The target is a SelT/SelW/SelH family protein from Anaerolineaceae.

Target sequence: MINKLSIEYCVPCQFEKSATDLAAILQDQFGLPKDAITLIPSKKIGTFEVMVNDELIYSKQKSGRLPQPDEIINLILLQKKDRGNG

Starting nanobody, numbered sequentially along the chain: QVQLVESGGGVVQPGRSLRLSCAASGSISSFNLIGWYRQAPGKQRELVASIITGDGDTNYADSVKGRFTISRDNSKNTMYLQMNSLKPEDTAVYYCYALKAYREGGRPYGPSSYWGQGTQVTVSS

Predicted starting complex, target first:
Amino acid sequence: MINKLSIEYCVPCQFEKSATDLAAILQDQFGLPKDAITLIPSKKIGTFEVMVNDELIYSKQKSGRLPQPDEIINLILLQKKDRGNG
Amino acid sequence: QVQLVESGGGVVQPGRSLRLSCAASGSISSFNLIGWYRQAPGKQRELVASIITGDGDTNYADSVKGRFTISRDNSKNTMYLQMNSLKPEDTAVYYCYALKAYREGGRPYGPSSYWGQGTQVTVSS
Repeated sequence: MINKLSIEYCVPCQFEKSATDLAAILQDQFGLPKDAITLIPSKKIGTFEVMVNDELIYSKQKSGRLPQPDEIINLILLQKKDRGNG
Repeated sequence: QVQLVESGGGVVQPGRSLRLSCAASGSISSFNLIGWYRQAPGKQRELVASIITGDGDTNYADSVKGRFTISRDNSKNTMYLQMNSLKPEDTAVYYCYALKAYREGGRPYGPSSYWGQGTQVTVSS
């Protein structure tokens, strides 16, 4: 169950479109209400970080690239199983 | 270097069945998630079915639920998609997919996604 999701993104890098496109895809895929997704504009260069239910699931700082939306969907599916088991 | 190779596509009439296979060059149990995507002409690529390898839990697109079954044989490093009651809207290129997710020190790295070359499925009278 997704209660909250946030996308922190670098404004100077012009990542806003990537963040809003991803948010729309996730909203549609998981049937999320608009208030479940928070877009967090950031001045930190290169940032694109996705958090679901207070767990960071994707970090561009560590991965070195923007994520494909399919990857985020699959990471969320994996997280739900891990959370459900523990 | 993981390679995924699909087979089993073809042209069939509505109502018929096809079984797709995807052979992996490495162990499929080393991935966190394996599955099938499809892309019809002019449409976005969509997830069709997936297996979470750790517990075998499956997910299906609503449009294929009850008609398609994903399965795997770990000893053969192969996954399958059984497609029954095929409809014209199932016409697409079907892609085998695998994902490996990494964590180090509690922080996520990657993931790494692996795609097959695609196999055409055409449902037409």

All structures and changes in binding described here come from computation, not from measurement.

## Candidate 1

What D57Q+L99K+S113N does to predicted binding is weaken it greatly. In the starting binder, Asp57 of CDR2 forms a salt bridge with target Lys81, while in CDR3 Leu99 rests against target Glu71 and Ser113 hydrogen-bonds to it. The replacements remove the bridging charge and alter both neighbours of that glutamate. No reliable complex emerges, so we cannot tell which matters most. The starting design remains the current lead.

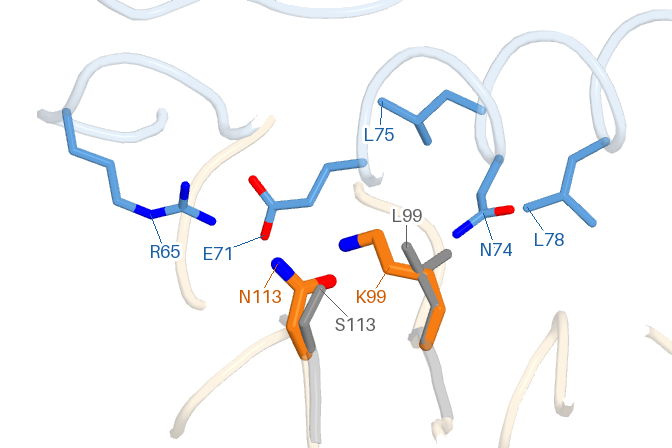
L99K and S113N laid onto the starting pose near target Glu71, Asn74 and Leu75, with old side chains gray, new ones orange and target residues blue. These views use one predicted model apiece and draw its polar contacts as dashes; only those that persist from model to model count as bonds in the text.

## Candidate 2

Predicted binding verdict, R103E+G110D in the binder: worsened. In the current lead, Arg103 pairs with target Glu55 and hydrogen-bonds to the backbone of target Leu56, while Gly110 grazes target Tyr58 and Ser63. Reversing the arginine's charge may cause repulsion, and replacing glycine may restrict the loop, but the candidate's placement is too uncertain to check either idea.

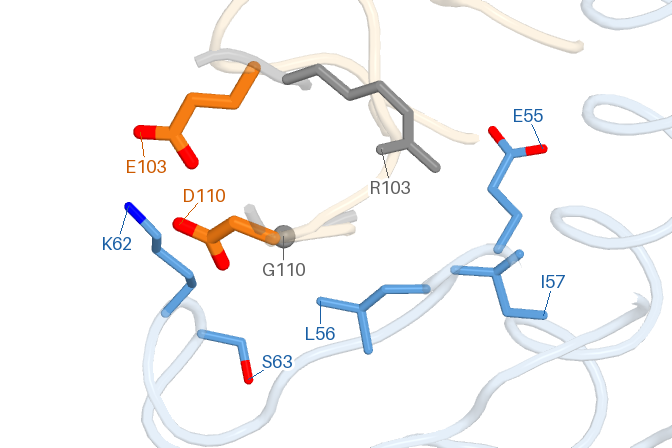
R103E and G110D with target Glu55, Leu56, Lys62 and Ser63.

## Candidate 3

A change is made to the binder: L99F+A101L. The predicted outcome for binding is a decline. Binder Leu99 lies against target Glu71, and binder Ala101 just reaches target Leu75 and Leu78. Enlarging both may crowd this target helix, although there is no dependable pose to show it.

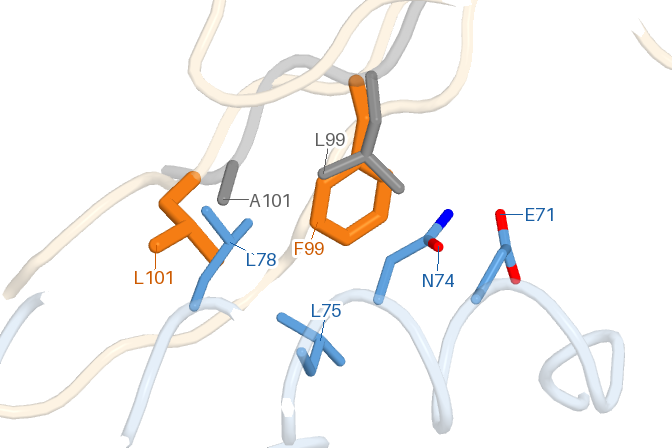
L99F and A101L beside target Glu71, Asn74, Leu75 and Leu78.

## Candidate 4

G110H+P111D is predicted to weaken binding. Binder Pro111 sits against target Tyr58, Glu71 and Leu75, and its backbone hydrogen-bonds to target Arg65. An aspartate here would put negative charge beside a glutamate and a leucine, a plausible mismatch, while histidine adds bulk where the binder had only glycine. The model cannot place this candidate with confidence.

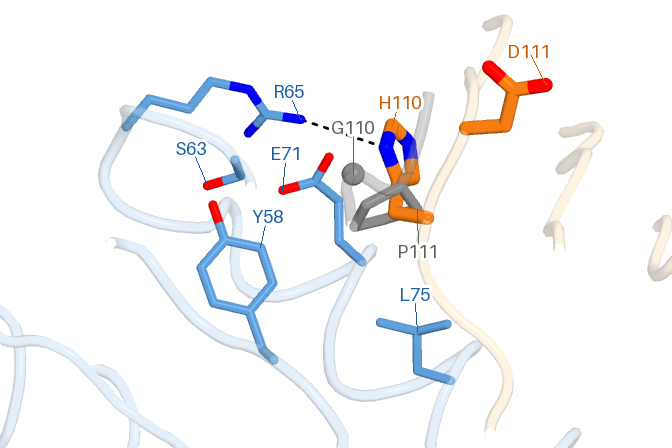
G110H and P111D with target Tyr58, Ser63, Arg65, Glu71 and Leu75.

## Candidate 5

The computed verdict on L33H+R107L+P108V is much worse binding. In the current lead, Leu33 of CDR1 touches target Asn74, and Pro108 lies along the target strand from Leu56 to Tyr58. Binder Arg107 is close to the like charge of target Lys62, so removing it might seem helpful. Any such benefit is hidden in this combination, which yields no trustworthy complex.

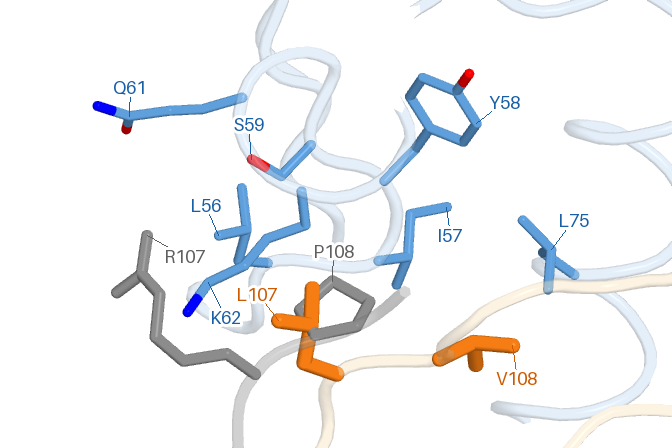
R107L and P108V near target Leu56, Ile57, Tyr58 and Lys62.

## Candidate 6

The binder receives R103Y+P111A, and the predicted outcome is an improvement. Binder Ala111 keeps the backbone hydrogen bond to target Arg65 and the packing against target Glu71 and Leu75, though not against Tyr58. Binder Tyr103 gives up the arginine's bonds to target Glu55 and Leu56 and only brushes target Leu78.

Elsewhere, binder Glu104 gains a salt bridge with target Lys62, and binder Arg107 no longer sits near that lysine. Target Asp70 loses its bridge to binder Arg45 but gains a hydrogen bond and packing from binder Tyr97, while binder Pro108 leaves target Leu56. CDR3 may be settling into a better charge arrangement, though neither replacement can be credited alone. This candidate becomes the current lead.

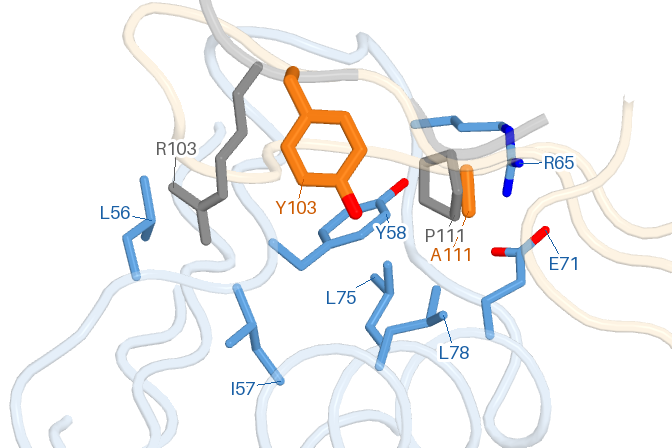
R103Y and P111A with target Leu56, Tyr58, Arg65, Glu71, Leu75 and Leu78.

## Candidate 7

What P108V+A111Y+S113K does to modelled binding is weaken it sharply. In the current lead, Pro108 touches target Ile57, Ala111 fits against target Glu71 and Leu75, and Ser113 hydrogen-bonds to target Asp70 and Glu71. Tyrosine may be too large for the alanine's place, and lysine, despite its complementary charge, may not reproduce serine's close hydrogen bonds. No reliable pose is available to test this.

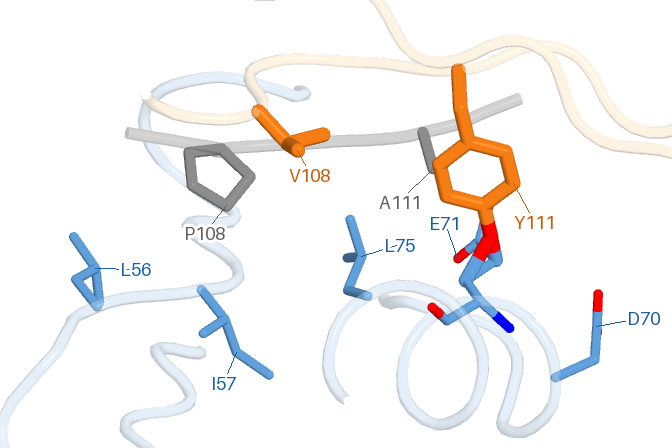
P108V and A111Y near target Ile57, Glu71 and Leu75.

## Candidate 8

Predicted binding verdict, E104Y+S113T: worsened. Binder Tyr104 still leans on target Lys62 but cannot form the salt bridge. Binder Thr113 loses serine's hydrogen bonds to target Asp70 and Glu71, even though it also carries a hydroxyl. Binder Leu99 and Ala111 stop packing against target Glu71, although Ala111 gains a backbone hydrogen bond to it. A conservative replacement need not conserve contacts.

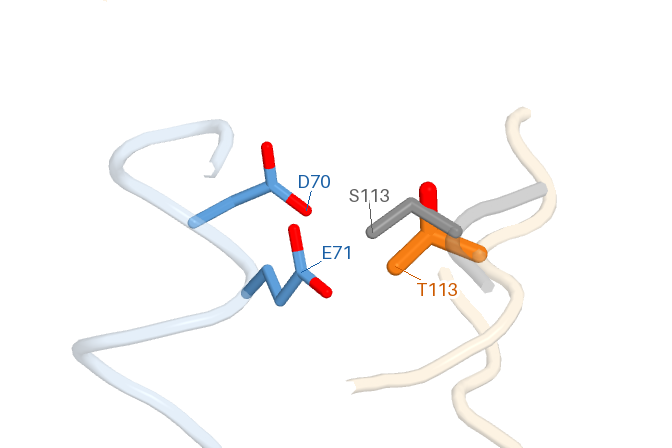
S113T beside target Asp70 and Glu71.

## Candidate 9

With S50Y+R107N, the expected outcome for binding is a decline. Binder Tyr50 packs against target Leu77, which serine scarcely reaches, and binder position 107 stays in marginal contact with target Leu56. However, binder Leu33 loses target Asn74, and binder Tyr97 loses target Asp70. The larger ring may gain its contact by shifting the nanobody along the helix.

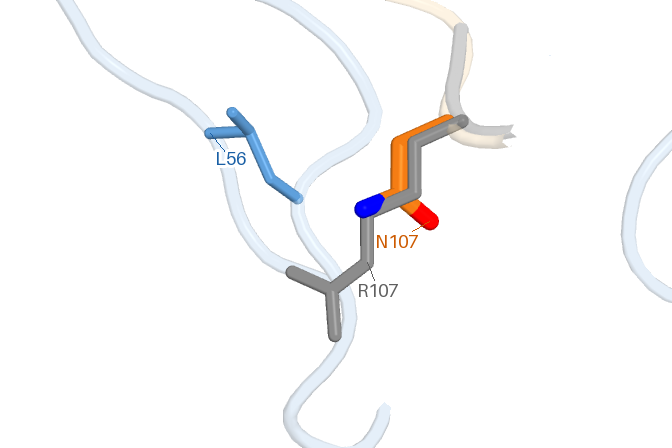
R107N near target Leu56.

## Candidate 10

I52L+R107D+Y109R is computed to weaken binding greatly. In the current lead, Ile52 rests on target Leu78, and Arg107 makes little contact. Binder Tyr109 lies against target Lys62 and Ser63 and forms a backbone-to-backbone hydrogen bond with target Ser59. An arginine there could be repelled by the lysine, but the complex is too uncertain to assign a cause.

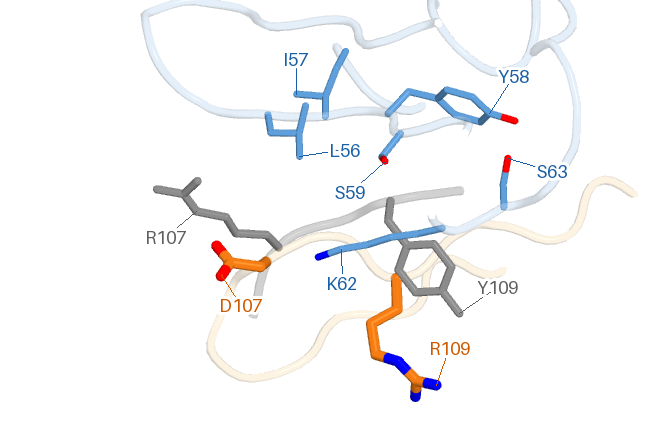
R107D and Y109R with target Leu56, Ser59, Lys62 and Ser63.

## Candidate 11

For E104W+S112R, the predicted verdict is worse binding. Binder Trp104 keeps contact with target Lys62 but forfeits the salt bridge. Binder Ser112 only skims target Arg65 and Glu71, and its replacement puts positive charge close to that arginine. Losing an attraction while adding a repulsion plausibly explains the result.

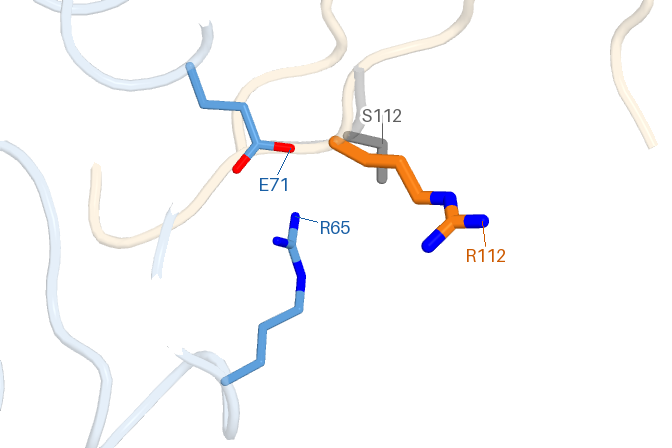
S112R near target Arg65 and Glu71.

## Candidate 12

A change is made to the binder: Y109L+S112R. The modelled outcome is a decline in binding. Binder Leu109 still touches target Lys62 but loses target Ser63 and the backbone bond to target Ser59. Binder Tyr97 also lets go of target Asp70, and binder Leu99 of target Glu71. Here binder Arg112 hardly meets the target, so lost contacts seem a likelier explanation than repulsion.

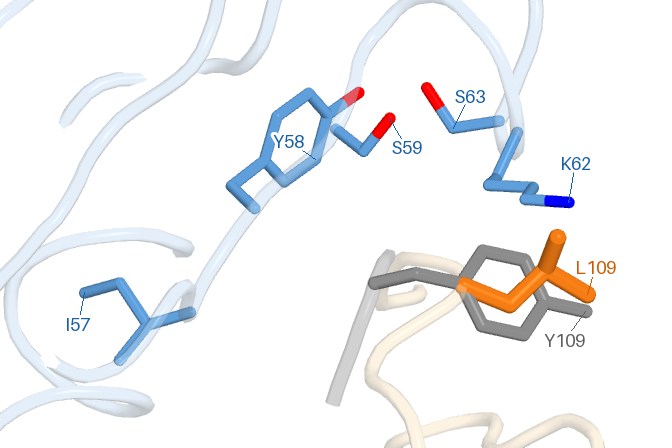
Y109L with target Ser59, Lys62 and Ser63.

## Candidate 13

What A101V+Y102L does to predicted binding is strengthen it. Binder Val101 packs against target Leu75, which alanine only grazes, while binder position 102 has no lasting target contact before or after. Target Asp70 regains its salt bridge with binder Arg45 and loses binder Tyr97, and binder Pro108 leaves target Ile57.

Valine may supply just enough nonpolar bulk to meet the helix. The leucine tried here earlier may have supplied too much, though neither is tested alone. Both replacements pass into the current lead.

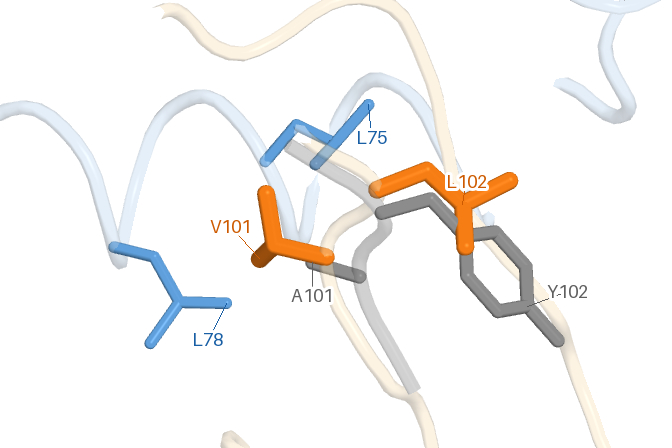
A101V and Y102L with target Leu75 and Leu78.

## Candidate 14

Computed binding verdict, D55I+Y109L: greatly worsened. In the current lead, Asp55 forms a salt bridge with target Lys81, which isoleucine cannot do. Leucine at binder position 109 has already been seen to lose contacts with target Ser59 and Ser63. Disturbing CDR2 and CDR3 together may explain why no convincing bound arrangement appears.

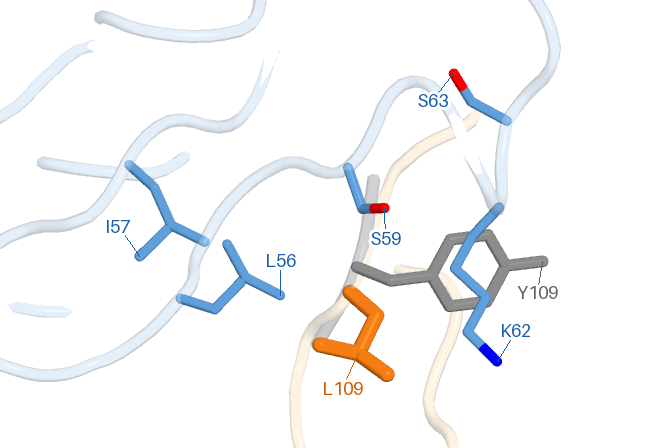
Y109L near target Ile57, Ser59, Lys62 and Ser63.

## Candidate 15

The binder takes Y109F+A111G, and the predicted outcome is a steep decline. Binder Phe109 preserves tyrosine's contacts with target Ser59, Lys62 and Ser63. Binder Gly111 makes backbone hydrogen bonds to target Arg65 and Glu71 but loses alanine's packing against target Glu71 and Leu75. Binder Ser113 also loses target Glu71, and binder Leu99 shifts from that residue to target Asn74. The contacts point toward the missing methyl group and a looser backbone, although a role for the tyrosine hydroxyl cannot be excluded.

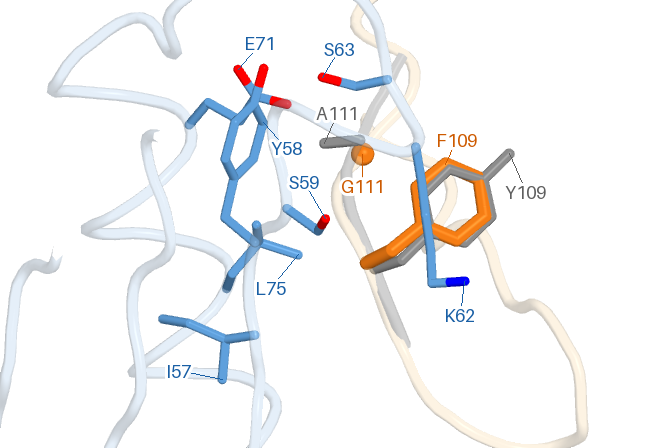
Y109F and A111G with target Ser59, Lys62, Ser63, Glu71 and Leu75.

## Candidate 16

G54S+Y103R+R107K is predicted to strengthen binding. Binder Arg103 forms a salt bridge with target Asp82, which tyrosine only brushes. Binder positions 54 and 107 have no persistent target contact in either form, so the bridge is the most visible explanation, though it is not isolated. Notice that arginine returns to its original position with a different target partner, Asp82 in place of Glu55. What a side chain does depends on the loop around it. All three replacements are kept.

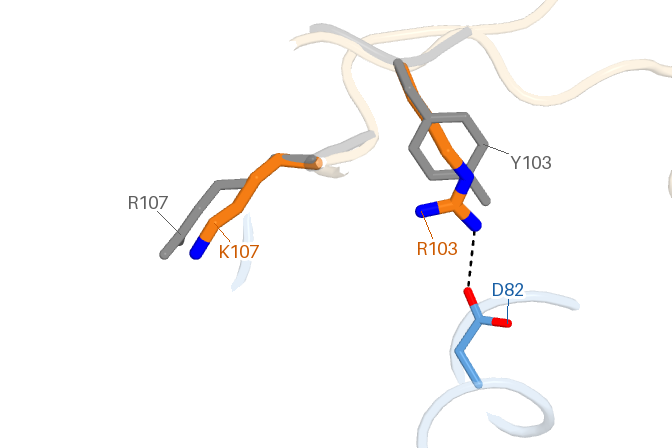
Y103R and R107K with target Asp82.

## What the target asks of a binder

Candidate 16 is the best design overall, with a confidently modelled interface and far better predicted binding than the start. Its net replacements are G54S+A101V+Y102L+R107K+P111A.

Final sequence: QVQLVESGGGVVQPGRSLRLSCAASGSISSFNLIGWYRQAPGKQRELVASIITSDGDTNYADSVKGRFTISRDNSKNTMYLQMNSLKPEDTAVYYCYALKVLREGGKPYGASSYWGQGTQVTVSS

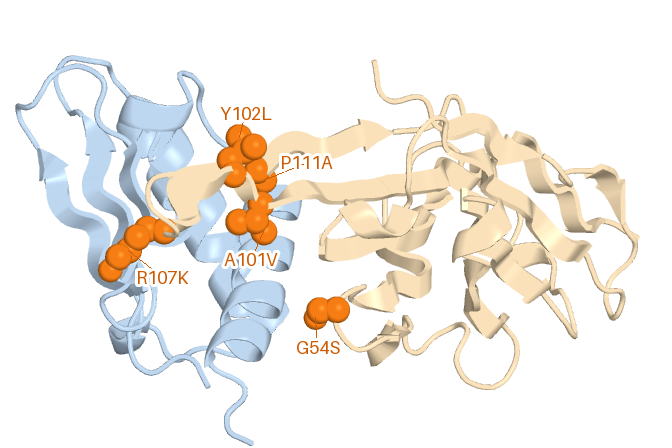
The whole final complex, with the target pale blue, the binder pale orange and side chains that differ from the start as orange spheres.

The predictions favor moderately sized side chains along the target's helix. Binder Asn32, Leu33 and Ile52 cover target Leu78, while binder Val101 and Ala111 meet target Leu75. The framework contributes too, with binder Tyr37 hydrogen-bonding to target Asn74.

Around this patch they favor complementary charges: binder Asp55 and Asp57 for target Lys81, binder Glu104 for target Lys62, binder Arg45 for target Asp70, and binder Arg103 for target Asp82. CDR3 also appears to need a close fit, with tyrosine at 109 holding its backbone against target Ser59, alanine at 111 bonding through its backbone to target Arg65, and serine at 113 hydrogen-bonding to target Glu71.

The predictions argue against removing the binder's bridging acids, enlarging Ser113, putting arginine at 112, giving up the ring at 109, or making position 111 bulky, acidic or glycine. Because every candidate combines replacements, these preferences for single positions remain inferences.